The target was a CENP-V/GFA domain-containing protein from Agaricomycetidae.

Target sequence: MSALKGQCLCGQSTVTIENGENYKDQLLCHCWDCKQTSGSAFATNVIALRKDVKIEGPSIKEFKAKVPSGNIVTRVFCGTCGSALSHFSVAFGESQAVQTGNFRDFASKPITKEIWVKDRWAGIPAVPDAIQVQIE

Starting nanobody, with both chains numbered sequentially: DVQLVESGGGLVQAGGSLGLSCAASGTLSFFYIMGWYRQAPGKQREMVATSLFNGVTNYADSAKGRFTISRDNAKNTVYLQMNSLKPEDTAVYYCNYVEIVGGDESRDYWGQGTQVTVSS

Predicted structure:
């Protein structure tokens, strides 16, 4: 039983994923919301059970936005340094998307899927062998 | 559209084992959750086990240690192996397929259900 531990840039917010041995890969999301919240061409995420994820610290903030579907997407971030930590909506049910850039442990884990590839930037090639999902 | 075909239900003595299968077909997303729910007479439908597309599984407390969910992504099929069955496991078991569309929408599909009856 080992936990994956991550933190925001300033260290005030921590993210812990319990049962870390179950979380062996990650995905890229090319949707525009993920680009904007990561400040890059994509986000890297792991989909984790809510019960496995602990986000703690005094600087934690949430941003809630209604998307075209009518659902509310909640994005959790550090209010001091801006690091994106996780996001979820009712569509995620028992799970949430955790931004893996905050975890050293994910540097060695393969990217096995890319989603929203219809919005991939022209200069970013597909990850070899990853499943490509258009979301359309 | 997604279609779910369930199989494997039936009558079994307490202490016995039973395996359920659910195959998804149609216009499928690669980004989906499959699982099993059950509904006993006079009770609300409850989660039994789910499998995320990345292989992570979740179990209800009543199922832990006795039931195992597994998944064959190539066949878009989810299995529920039920061991050490008890009369209180008697219920209609429903396959559930949930796809996440656009990263923030979901579409739920349900099977017709298969009866599991555990006799004492």

All structures and binding outcomes here were computed, and none was measured.

## Variant 1: V101S

I'd call V101S, in the binder's CDR3, a loser for predicted binding. The valine had only grazed target I135, yet with serine the binder could not be placed reliably. So slight a contact did not explain the loss, and the starting design remained the running best.

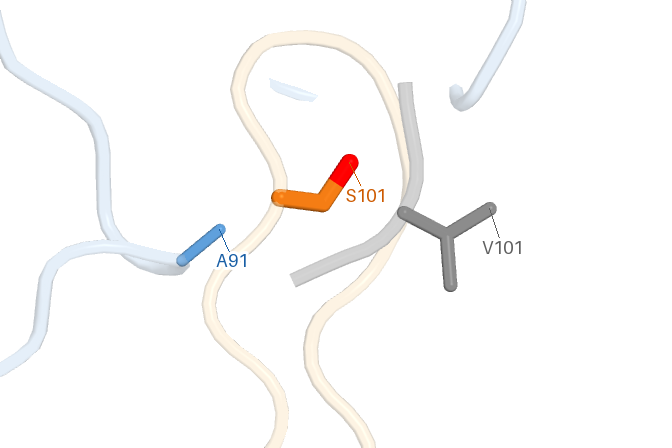
V101S is shown with target A91, with the old side chain in gray, the new one in orange and the target in blue. Throughout, dashed lines are the polar contacts of just the one model drawn; the text counts only contacts that most of the models share.

## Variant 2: V56H+G103R

For V56H+G103R, the prediction was that binding worsened. In CDR2, V56 had rested against target N22, Y23 and L49, while G103 in CDR3 had skimmed target F92. Both replacements added bulk and polarity, but without a dependable pose neither could be singled out. The pair was dropped.

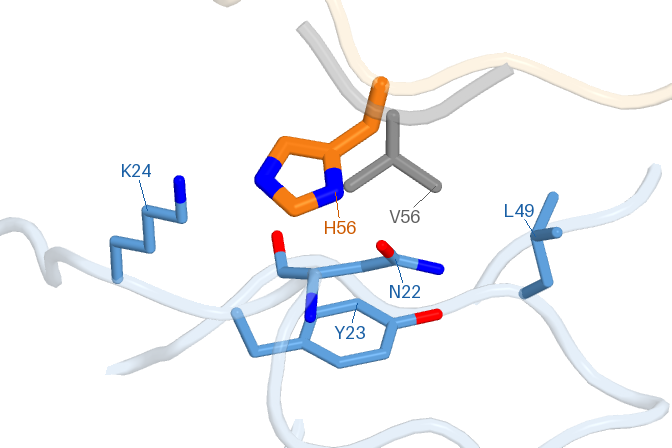
V56H is overlaid on the earlier design's pose, with target N22, Y23, K24 and L49.

## Variant 3: F31L+G102S+E105P

All told, the F31L+G102S+E105P variant was predicted to bind more weakly and was discarded. F31 in CDR1 had packed against target I47. In CDR3, G102 had brushed target W116 and I135, and E105 had leaned on target S69. Losing a glycine and adding a proline may have restricted that loop, although the new pose was too uncertain to tell.

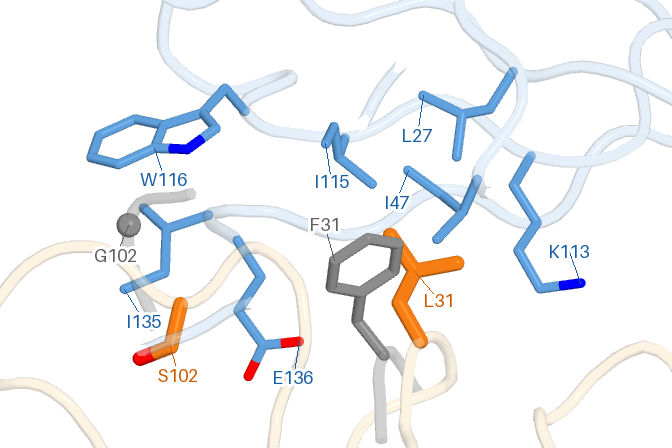
F31L and G102S are shown with target residues including I47, I115, W116 and I135.

## Variant 4: G103H

Relative to the running best, G103H made the nanobody a better predicted binder, and it was carried forward. Where glycine had hardly reached target F92, histidine packed against target C29 and C31 and hydrogen-bonded to target H87, while its backbone bonded to target S89. A ring with polar nitrogens probably suited this site because it could both fill space and supply a hydrogen bond.

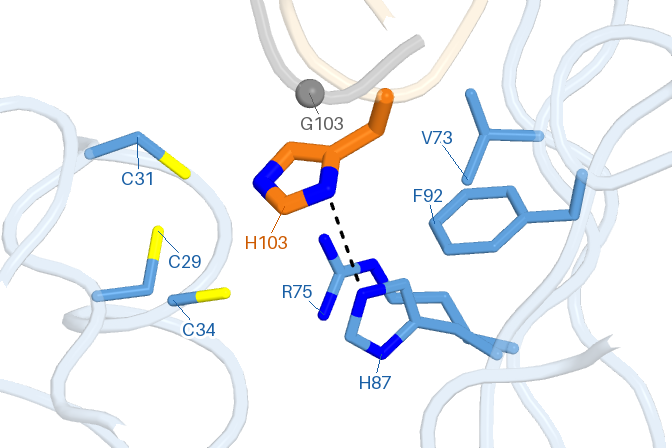
G103H is shown with target residues including C29, C31, H87 and F92.

## Variant 5: V56Q

When V56Q was introduced, the computed verdict for binding was severe impairment, so valine stayed. Its CDR2 contacts with target N22, Y23 and L49 gave way to an unresolved pose. A compact, nonpolar side chain probably fitted the tyrosine and leucine better than a long, flexible amide did, a reading consistent with the earlier loss involving V56H.

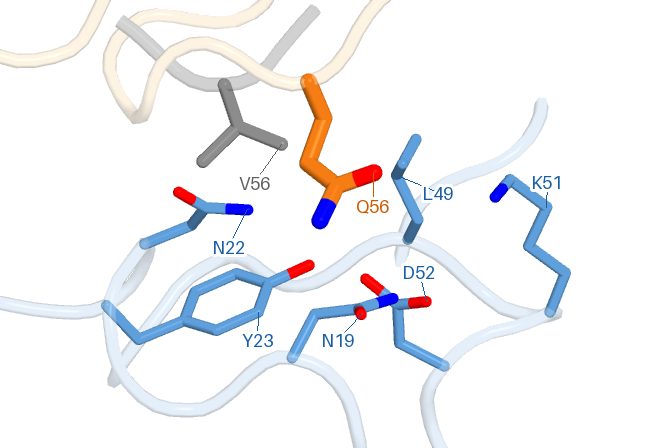
V56Q is shown with target residues including N22, Y23 and L49.

## Variant 6: F30H+V101S+E105P

I'd call F30H+V101S+E105P a heavy loser for modelled binding, and it was not kept. F30 in CDR1 had lain against target I131 and V133. In CDR3, V101 had lacked a steady partner and E105 had touched target S69. No trustworthy pose emerged. V101S and E105P had both appeared in earlier losses, but this combination isolated no cause.

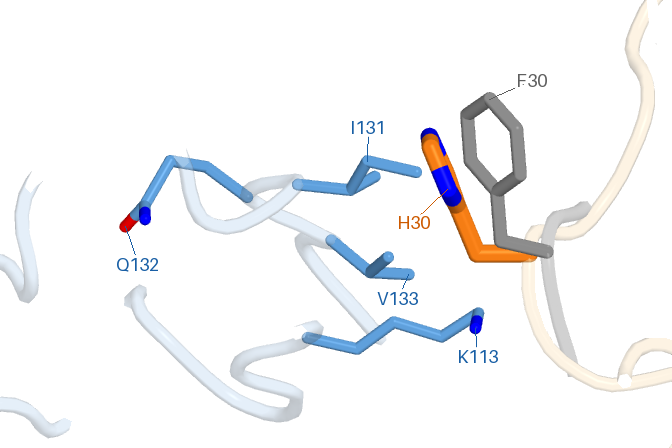
F30H is overlaid on the earlier design's pose, with target K113, I131, Q132 and V133.

## Variant 7: N58M

With N58M in CDR2, predicted binding worsened sharply, and asparagine was retained. It had packed against target L49 and E94 and hydrogen-bonded to target K51 and E94, whereas the methionine variant found no convincing placement. Methionine lacks the amide that donates and accepts such bonds, which probably made it a poor partner for these charged residues.

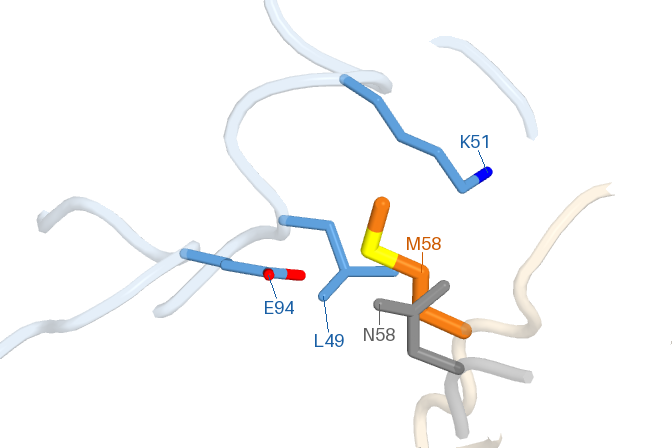
N58M is shown with target L49, K51 and E94.

## Variant 8: F30I

All told, the F30I variant was expected to bind about as well as the running best, which stayed unchanged. Isoleucine preserved the CDR1 packing against target I131 and V133 and also reached target K113. This hydrophobic patch apparently did not require an aromatic ring, and the added contact brought no clear benefit.

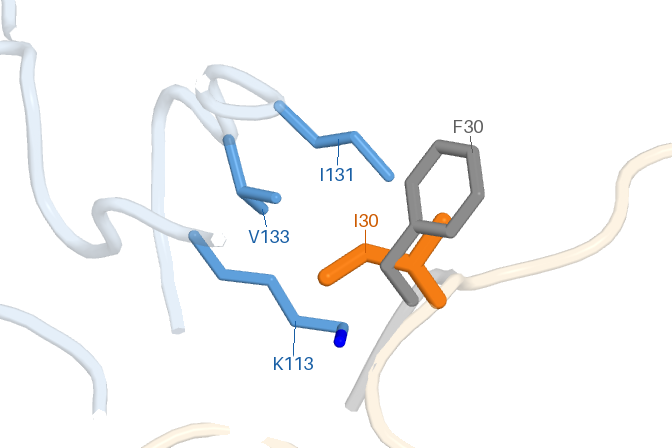
F30I is shown with target K113, I131 and V133.

## Variant 9: F31L

Relative to the running best, F31L gave a better predicted binder and was adopted. This CDR1 position exchanged contacts with target I47 and F92 for target I115 and I135. The smaller, branched leucine may have nested more comfortably against those aliphatic side chains. The result cast suspicion on the CDR3 mutations in variant 3, although that variant had also lacked H103.

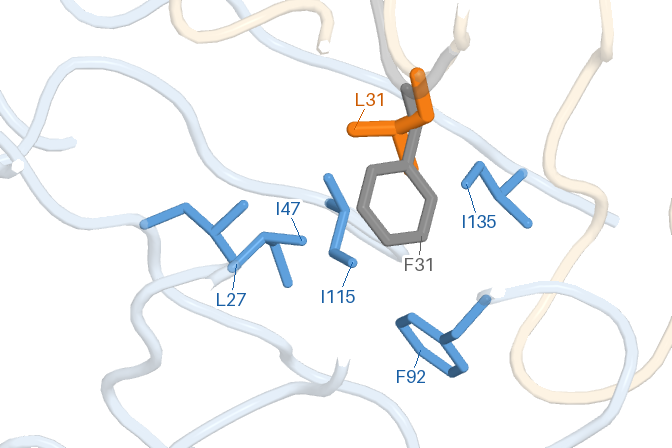
F31L is shown with target L27, I47, F92, I115 and I135.

## Variant 10: L52N+I100T+E105I

Once L52N+I100T+E105I was introduced, the verdict was a large impairment of predicted binding, and the set was rejected. L52 in CDR2 had sat against target I47. In CDR3, I100 had lightly touched target A91, and E105 had met target S69. Placing a polar asparagine beside target I47 was one plausible cost, but the variant's uncertain placement left the cause open.

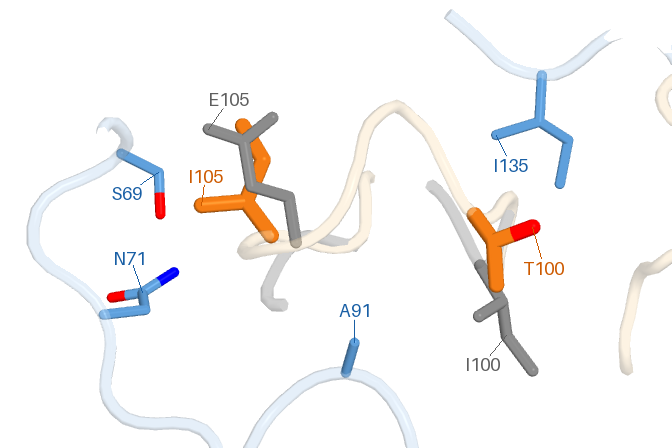
E105I and I100T are overlaid on the earlier design's pose, with target S69, N71, A91 and I135.

## Variant 11: I33L+N54T+D104E

I'd call I33L+N54T+D104E a loser by a wide margin for predicted binding. I33 in CDR1 had only brushed target F92, but N54 in CDR2 had hydrogen-bonded to the backbone of target I47. D104 in CDR3 had packed against target V67 and bonded to target S69 and, through its own backbone, target N71. Hydrogen bonds depend on reach and angle, so even these conservative swaps may have disrupted them. No reliable pose was available to check this, and none was kept.

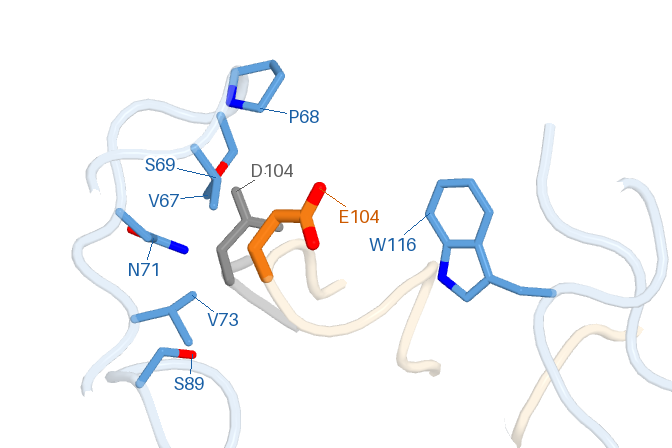
D104E is shown with target residues including V67, S69 and N71.

## Variant 12: F30H

For F30H alone, predicted binding held about level, and the running best kept phenylalanine. Histidine maintained the CDR1 packing against target I131 and V133. Elsewhere, binder H103 gained contact with target W116 and binder D104 gained packing and a hydrogen bond with target N71, while binder E105 lost target S69. This tolerance suggested that F30H had not been the main problem in variant 6.

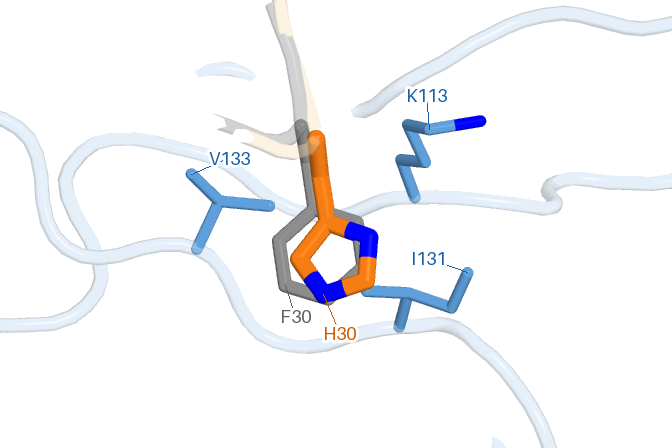
F30H is shown with target K113, I131 and V133.

## Variant 13: V98H+E105G

All told, the V98H+E105G variant was predicted to bind more strongly and became the running best. In CDR3, V98 had made no lasting target contact, whereas histidine hydrogen-bonded to the backbone of target A91. G105 gave up the glutamate's packing against target S69 and merely grazed target N71 and A91. Binder I33 and I100 gained contacts with target E94 and A91, respectively. The new bond, the glycine's flexibility or both may have helped.

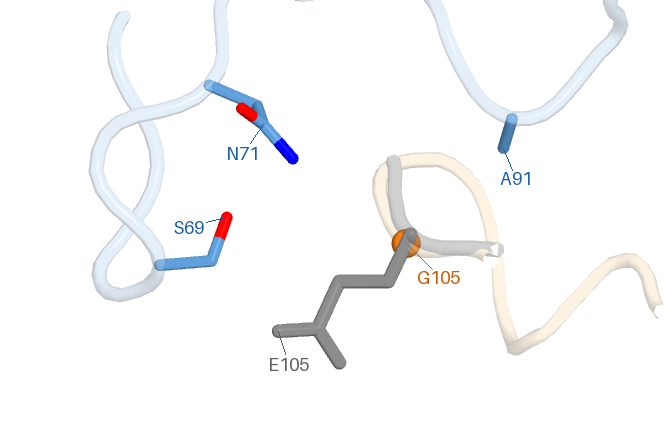
E105G is shown with target S69, N71 and A91.

## Variant 14: F30Q

Relative to the running best, F30Q made the nanobody a better binder in the prediction, and it was retained. Glutamine kept the CDR1 contacts with target I131 and V133 and added target K113, while binder L52 gained packing against target I47. Isoleucine had also reached that lysine without benefit, and histidine had been neutral, so the advantage may have come from combining reach with a polar tip suited to lysine.

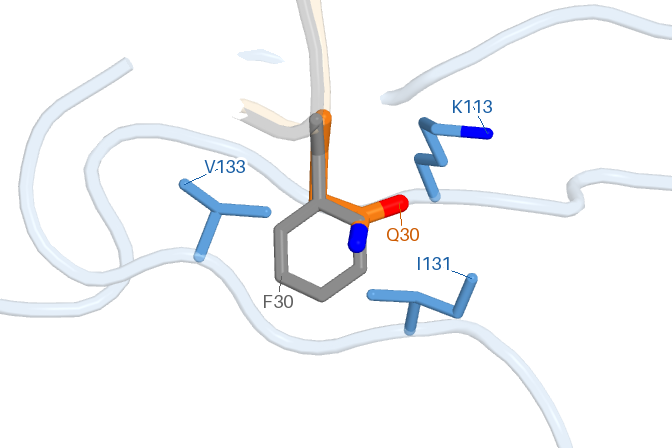
F30Q is shown with target K113, I131 and V133.

## Variant 15: E99K+V101S+S106P

When E99K+V101S+S106P was introduced into CDR3, the computed verdict for binding was improvement, and all three were kept. K99 removed a negative charge near target E136 and only skimmed target A91. Where valine had scarcely met target E136, S101 hydrogen-bonded to it and formed a backbone-to-backbone bond with target A91. P106 extended the serine's packing against target A91 to target V90.

Binder L31, N58 and H98 gained packing against target K113, K51 and A91, respectively. Binder F53 lost target L27, I100 lost target A91, and H103 lost its backbone bond to target S89. Since V101S alone had harmed the starting design, any benefit from it probably depended on the altered surroundings.

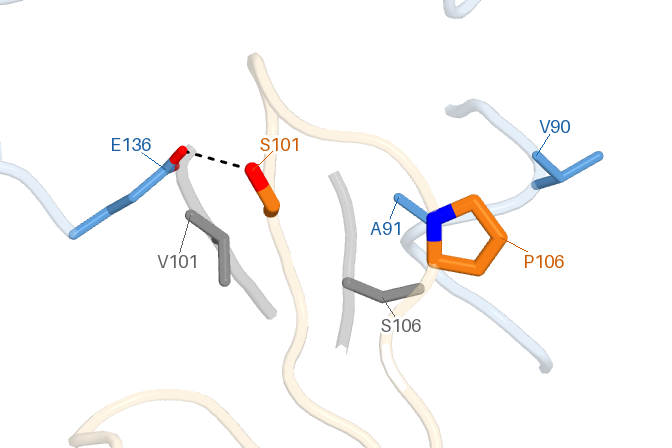
V101S and S106P are shown with target V90, A91 and E136.

## The resulting design

The overall best was variant 15: DVQLVESGGGLVQAGGSLGLSCAASGTLSQLYIMGWYRQAPGKQREMVATSLFNGVTNYADSAKGRFTISRDNAKNTVYLQMNSLKPEDTAVYYCNYHKISGHDGPRDYWGQGTQVTVSS

It carried F30Q+F31L+V98H+E99K+V101S+G103H+E105G+S106P and was predicted to bind far better than the start, with a confidently modelled interface.

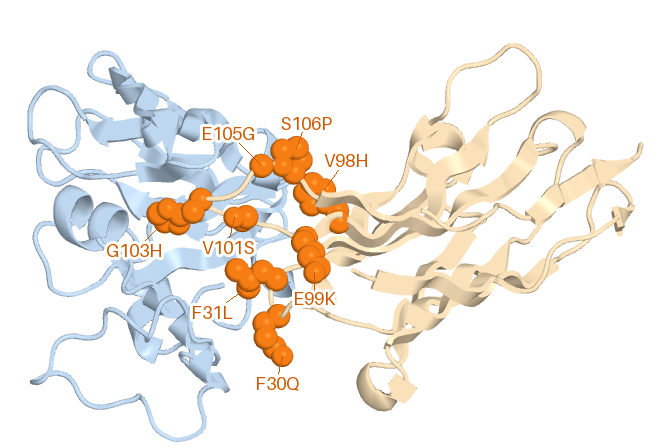
The final complex is shown with the target in pale blue, the binder in pale orange and the side chains that differ from the start as orange spheres.

## What the predictions favored

The predictions favored leaving CDR2 intact, particularly compact, nonpolar V56 against target Y23 and L49, and the N58 amide bonded to target E94. Binder T50 also bonded to that glutamate, while L52, F53 and N54 engaged target I47, although none of these four was tested alone. In CDR1, the preference was for an aliphatic leucine at 31 beside target I115, and a glutamine at 30, which in the final model lay along target I131 and V133 and hydrogen-bonded to target K113.

In CDR3, histidine at 103 had the clearest individual support, and it ended against target C31 and W116. As groups, the favored mutations supplied hydrogen bonds from H98 and S101 to the backbone of target A91, proline at 106 against target V90 and A91, glycine at 105, and less negative charge near target E136. Like charges remained between binder D104 and target E136, and between framework K64 and target K51, and relieving them went untested.

The predictions argued against larger polar residues at binder position 56 and against removing the amide at 58. Proline or isoleucine at 105 and mutations at 52, 54 and 104 also warranted caution, though they appeared only in losing combinations and could not be blamed individually.